# Mutating a minibinder against ubiquitin-like protein 5

Our target was ubiquitin-like protein 5: MRHGYGSAEDNNTRHRFYGDEHRELSRRFQLVKKIHQSWATFNYTMIEVICNDRLGKKVRVKCNSEDTIGDLKKLIAAQTGTRYDKIVLKKWYTIFKDHVSLGDYEIHDGMNLELYYQ

The starting minibinder was: SLPDLSVDEARPAFNQQIADFSRGVEARDTPGLKSLRGRVGITMKRAASYPEALKVLRELRQAISEAIAELEEEAANA

Predicted starting complex, target first:
């Protein structure tokens, strides 16, 4: 498939009315753009947190800053084979509550959290 | 039920499927797009822990179906 249109920058303003404009008008290419935009928004907010247990073992979890602490516990549970409702996450003096987002606690990419099991 | 994808599995799997959609559309690869739609459906069954990604995967599956329909209409009219 060979397409082109003439350059508009000099006295040759005539376009070869083939190819590129068809791609711009085609629904399937518009759908590709939409999907990439939706994914870029989500992928931008993905972070990795490092959960350290009492024995010093590290559980590295890739998640989203818009996830809640409860969501993170479910990810940890899936990775460790434990029950999410037995997981307690802490940092310093804060015990993290399930309904609050990682972003609201200012948990950022690469942050270390303390992991306990009850 | 089946265990959800790990975070280390999920991000590459999602990235690859979105890239496969772009390639399939550019190549007019209708059989490949049909195969991809099936794989996206399987990935969705394992993505319950990722509600935001699941929304994008639903959009992707629908977009694949629409692209297939457009390509098939083009072929029928050629």
């Amino acid at each position: 498939m060979r397409h082109g249109y003439g350059s508009a920058e000099d006295n040759n303003t005539r376009h070869r009315f083939y190819g590129d404009e068809h791609r711009e008008l085609s629904r399937r290419f518009q759908l590709v753009k939409k999907i990439h935009q939706s994914w870029a928004t989500f992928n931008y907010t993905m972070i990795e947190v490092i959960c350290n247990d009492r024995l010093g073992k590290k559980v590295r979890v890739k998640c989203n800053s818009e996830d809640t602490i409860g969501d993170l516990k479910k990810l940890i549970a899936a990775q460790t084979g434990t029950r999410y409702d037995k997981i307690v996450l802490k940092k310093w003096y804060t015990i993290f509550k399930d309904h609050v987002s990682l972003g609201d606690y200012e948990i950022h990419d690469g942050m270390n959290l303390e992991l306990y099991y009850q | 039920s089946l265990p959800d994808l790990s975070v280390d599995e999920a991000r590459p799997a999602f990235n690859q499927q979105i890239a496969d959609f772009s390639r399939g559309v550019e190549a007019r690869d209708t059989p490949g797009l049909k195969s991809l739609r099936g794989r996206v459906g399987i990935t969705m069954k394992r993505a319950a822990s990722y509600p935001e990604a699941l929304k994008v995967l639903r959009e992707l599956r629908q977009a694949i179906s629409e692209a297939i329909a457009e390509l098939e209409e083009e072929a029928a009219n050629a």

Every structure here, and every verdict on binding, came from computation rather than measurement.

## The first and third helices

The first mutant combined A to W at position 63 with E to Q at position 70. Owing to these mutations, the predicted complex weakened. In the binder's third helix, A63 had rested against the target's L31 and I35, while E70 had formed a salt bridge with the target's R28. The mutant could not be placed reliably, so crowding by tryptophan and loss of the charge were only plausible explanations. The starting design remained the parent, our best so far.

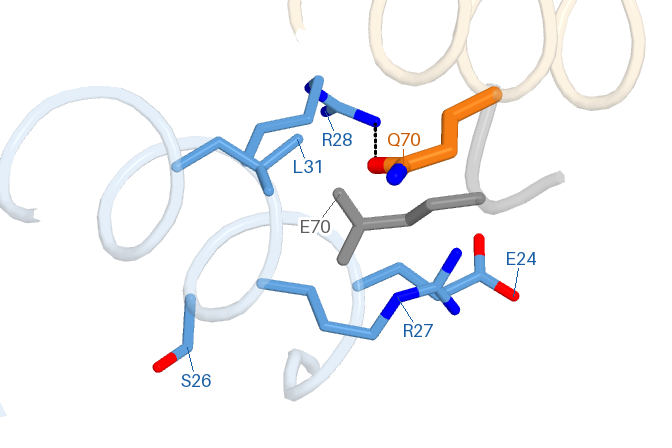
E to Q at position 70, with the old side chain gray, the new one orange, and target residues including R27 and R28 blue. Throughout, dashed lines are the polar contacts of just the one model drawn; the text follows the consensus of the predictions, so the two can differ.

With F to M at position 14 and E to T at position 52, the binder was predicted to hold the target more tightly. Methionine in the first helix kept phenylalanine's contact with the target's W39. Threonine still touched the target's F42, but also reached its N64 and hydrogen-bonded to its D67. Removing a negative charge near that aspartate may have helped, although neither mutation was tested alone. This mutant became the parent.

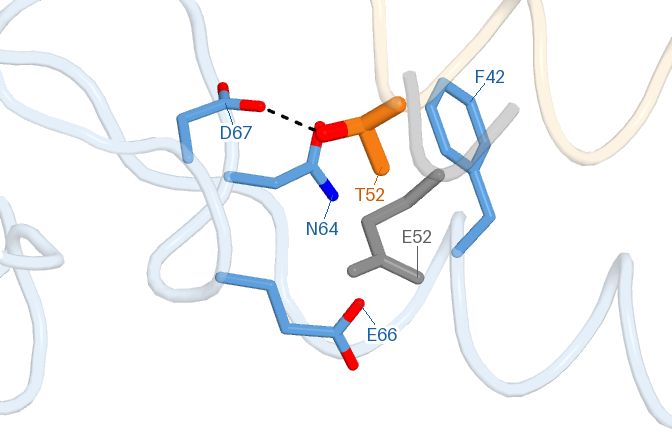
E to T at position 52, with the target's F42, N64, E66 and D67.

In this binder, E to D at position 70 hardly altered predicted binding. The shorter acid lost hydrogen bonds to the backbone of the target's R27 and R28, yet still lay against both and kept the salt bridge to R28. That suggested the extra reach was dispensable while the charge stayed. The parent kept its glutamate.

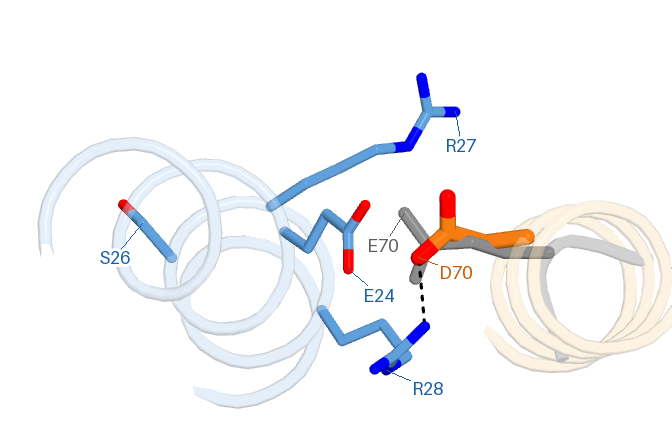
E to D at position 70, beside the target's S26, R27 and R28.

When E to Y at position 26 and Y to Q at position 50 were introduced, the computed verdict was severe impairment. The binder's E26 had only grazed the target's F29, whereas its loop residue Y50 had leaned on the target's F42 and L75 and hydrogen-bonded to N64. Losing that ring seemed the likelier cause, but no dependable structure emerged, and the pair was dropped.

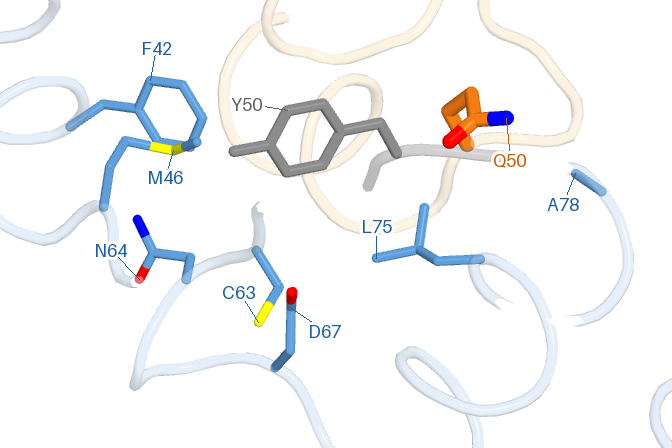
Y to Q at position 50, among the target's F42, N64 and L75.

Next came V to A at position 25 and E to P at position 66, which left predicted target engagement comparable to the parent's. Alanine gave up valine's contacts with the target's F29 and V32 but made a backbone hydrogen bond to its R28. Proline lost the salt bridge to the target's R27 while staying against its L31. New contacts from the binder's A67 and E70 may have compensated. Neither mutation was kept.

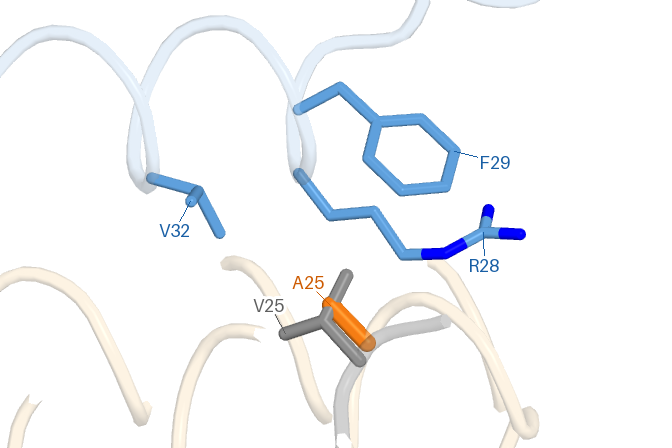
V to A at position 25, facing the target's R28, F29 and V32.

## The loops and the first helix

Owing to a single mutation, S to I at position 49, the modelled complex strengthened greatly. Serine in this loop had merely brushed the target's D71, K74 and L75, whereas isoleucine settled against L75. Burying a branched hydrocarbon against leucine presumably outweighed two losses: the binder's Y50 left the target's F42, and its T52 lost the hydrogen bond to the target's D67. This became the parent.

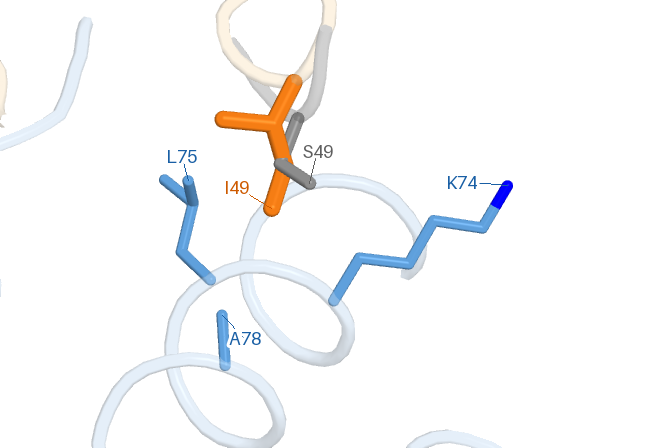
S to I at position 49, near the target's K74, L75 and A78.

With N to R at position 15 and R to V at position 28, the binder was expected to bind far less tightly. Its N15 had touched and hydrogen-bonded to the target's W39, while its R28 had sat near the target's own R28. Valine should have eased that repulsion, so suspicion fell on position 15, though the mutant's placement was too uncertain to tell. The parent stood.

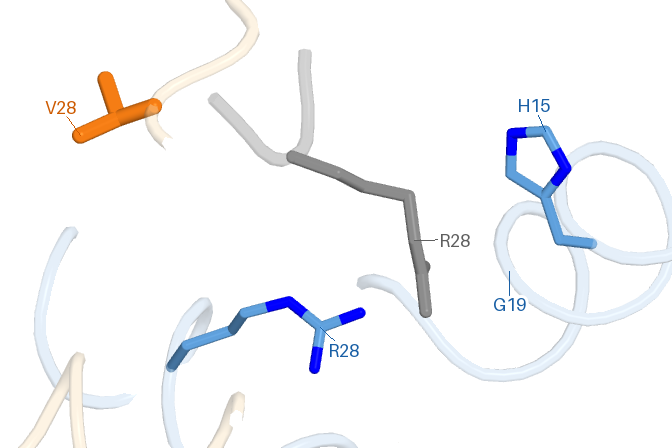
R to V at position 28, laid onto the parent's pose, with the target's H15, G19 and R28.

In that same parent, V to M at position 7 with R to D at position 28 boosted predicted binding. Methionine kept valine's contacts with the target's M46 and K62 and extended to F42. Aspartate replaced the meeting of like charges with salt bridges to the target's R23 and R28. Both made chemical sense, and we could not divide the credit. Both entered the new parent.

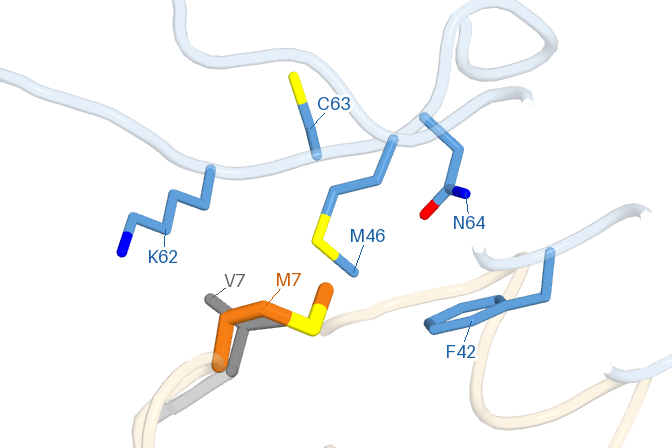
V to M at position 7, with the target's F42, M46 and K62.

Once I to T at position 18 and S to V at position 22 were introduced, the prediction was essentially no change. Threonine kept the target's W39 but lost its I35 and H36. One helical turn along, valine traded a hydrogen bond to the target's H36 for packing against that histidine and V32. Hydrophobic contact gained at one position perhaps offset the loss at the other. The pair was not carried forward.

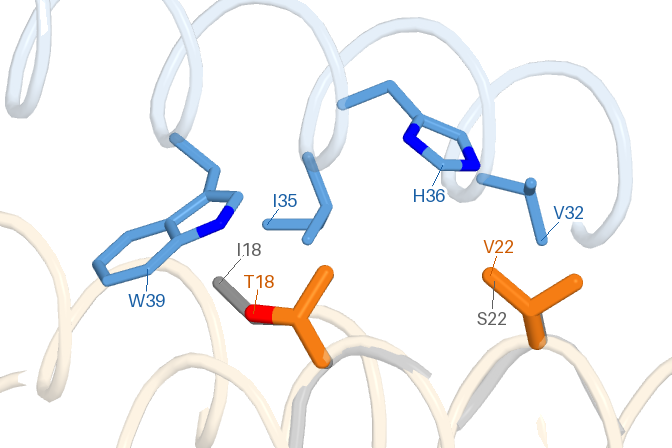
I to T at position 18 and S to V at position 22, along the target's V32, I35, H36 and W39.

The effect of N to Y at position 15 with F to M at position 21 was a steep fall in predicted engagement. Besides replacing the asparagine bonded to the target's W39, this mutant removed a ring that had covered the target's L31, V32 and I35. Either loss could have mattered, and no trustworthy arrangement was found. Both mutations were discarded.

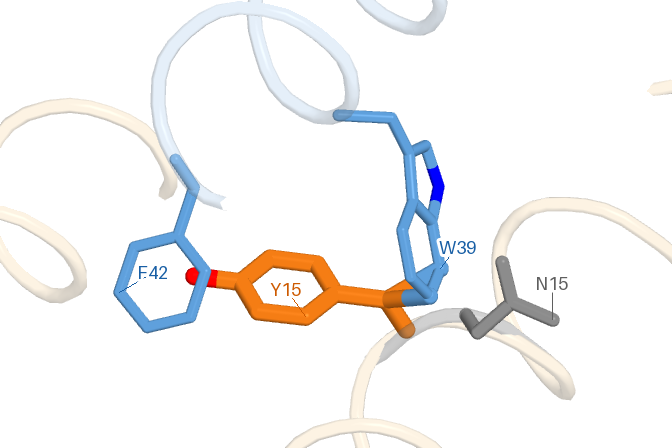
N to Y at position 15, beside the target's W39 and F42.

## The periphery and the third helix

After D to R at position 4 and R to Y at position 61, the modelled complex stayed about as strong as before. Neither original residue had touched the target consistently. The new arginine only skimmed the target's A78, and the tyrosine found no lasting partner, so both positions probably lay too far out to matter. The parent was unchanged.

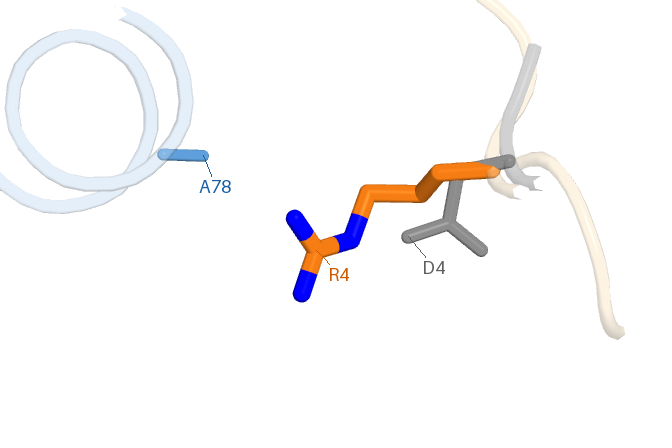
D to R at position 4, near the target's A78.

With N to R at position 15 and T to Q at position 52, the binder's predicted grip was far looser. The parent's N15 had engaged the target's W39, and its T52 had contacted the target's F42, N64 and E66, with the hydrogen bond to D67 restored. The mutant gave no reliable structure and was set aside. Position 15 was again a suspect, but again had not changed alone.

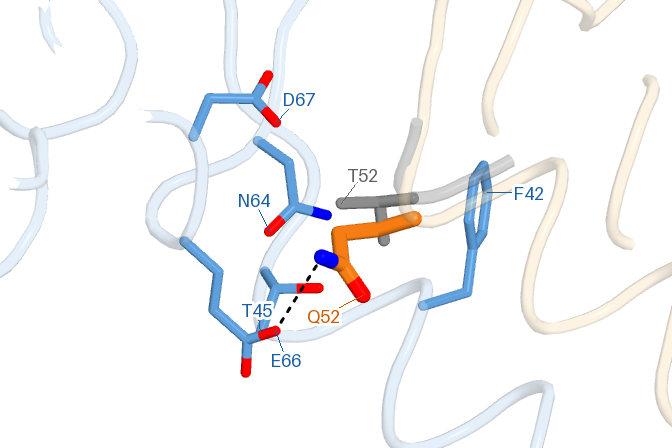
T to Q at position 52, among the target's F42, N64, E66 and D67.

In the parent, T to G at position 52 did not appreciably alter computed binding. Glycine, with no side chain, scarcely reached the target's F42, N64 and D67. Threonine's contacts therefore looked dispensable, and any earlier benefit here may have come from removing glutamate. This also pointed to position 15 as the previous mutant's problem. Threonine stayed.

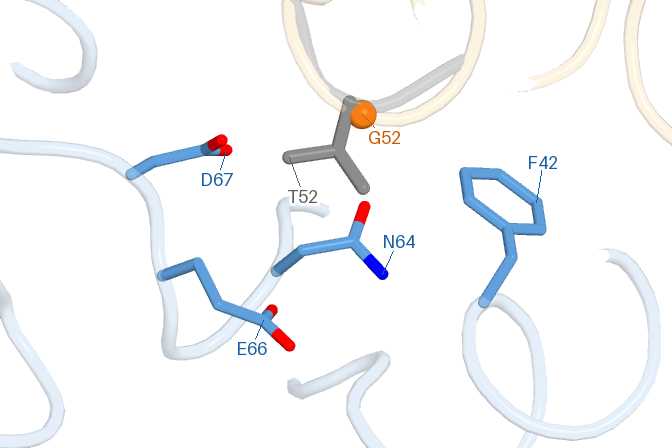
T to G at position 52, with the target's F42, N64, E66 and D67.

When E to L at position 66 was introduced, the predicted verdict was little change. Leucine preserved the contact with the target's L31 but gave up the salt bridge to its R27, as proline had. That ion pair apparently added little, perhaps because water competes well for surface charges. Leucine was not adopted.

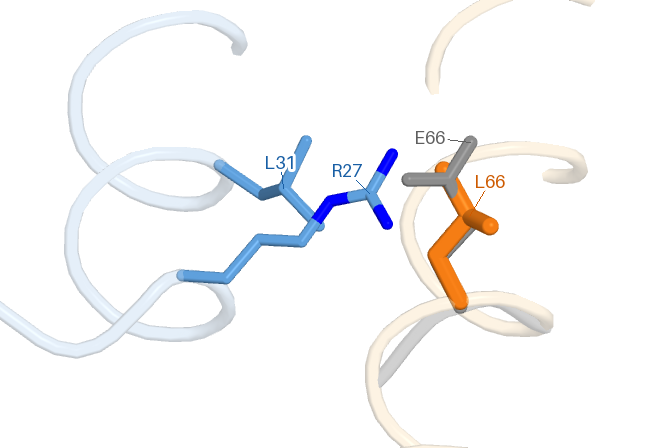
E to L at position 66, beside the target's R27 and L31.

For N to L at position 15 with V to F at position 56, predicted engagement was greatly reduced. Leucine's side chain could not reproduce asparagine's hydrogen bond to the target's W39, and phenylalanine may have crowded the target's F42, where valine had fitted. Without a credible model of the complex, both explanations remained inferences. The parent was retained.

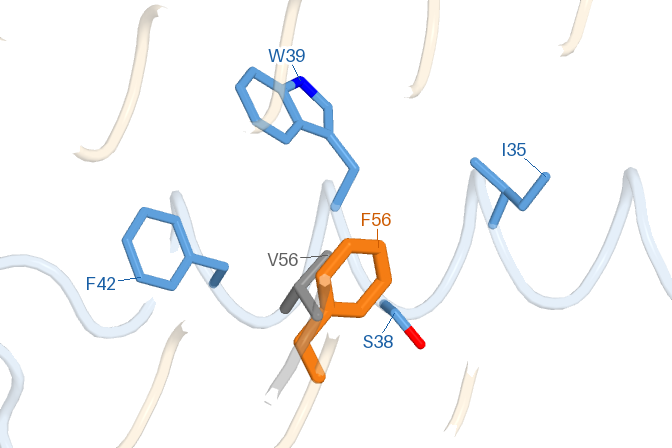
V to F at position 56, facing the target's I35, S38, W39 and F42.

Owing to Y to W at position 50 and L to Y at position 71, the computed complex weakened sharply. Tryptophan kept the target's L75 and added its F42, while tyrosine kept leucine's contact with the target's R28 and added a hydrogen bond. Those local gains did not explain the result. Elsewhere, however, the binder's D28 lost its salt bridges to the target's R23 and R28, so the larger rings may have disturbed that network. The pair was rejected.

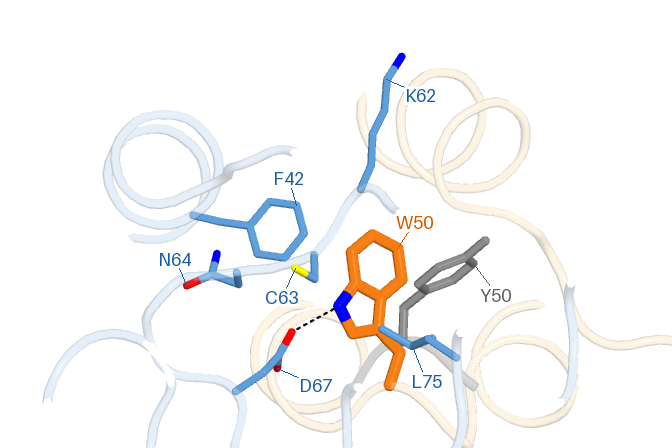
Y to W at position 50, among the target's F42, N64 and L75.

## The whole interface

The best design carried M7, M14, D28, I49 and T52, and was predicted to bind far better than the start: SLPDLSMDEARPAMNQQIADFSRGVEADDTPGLKSLRGRVGITMKRAAIYPTALKVLRELRQAISEAIAELEEEAANA

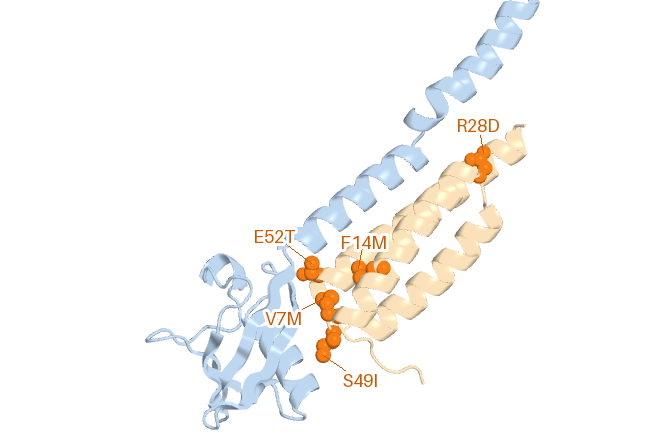
The final complex, with the target pale blue, the binder pale orange, and side chains that differ from the start as orange spheres.

So what did this target want? The predictions favored a hydrophobic binder face, with M14, I18, F21, V25, L60 and a small A63, along the target helix bearing L31, V32, I35 and W39. Within that face they favored keeping N15, hydrogen-bonded to the target's W39. Every mutant that replaced it fared far worse, although each carried a second mutation.

The clearest single preference was a hydrophobic side chain at binder position 49, against the target's L75. The predictions also favored acids at positions 28 and 70, facing the target's arginines, and methionine at 7, though that evidence came largely from paired mutations. Positions 52 and 66 tolerated some uncharged replacements. The things to avoid, as far as the pairs could tell us, were like charges facing each other at 28 and 52, the loss of Y50 or F21, and bulky aromatic rings at 56, 63 and 71.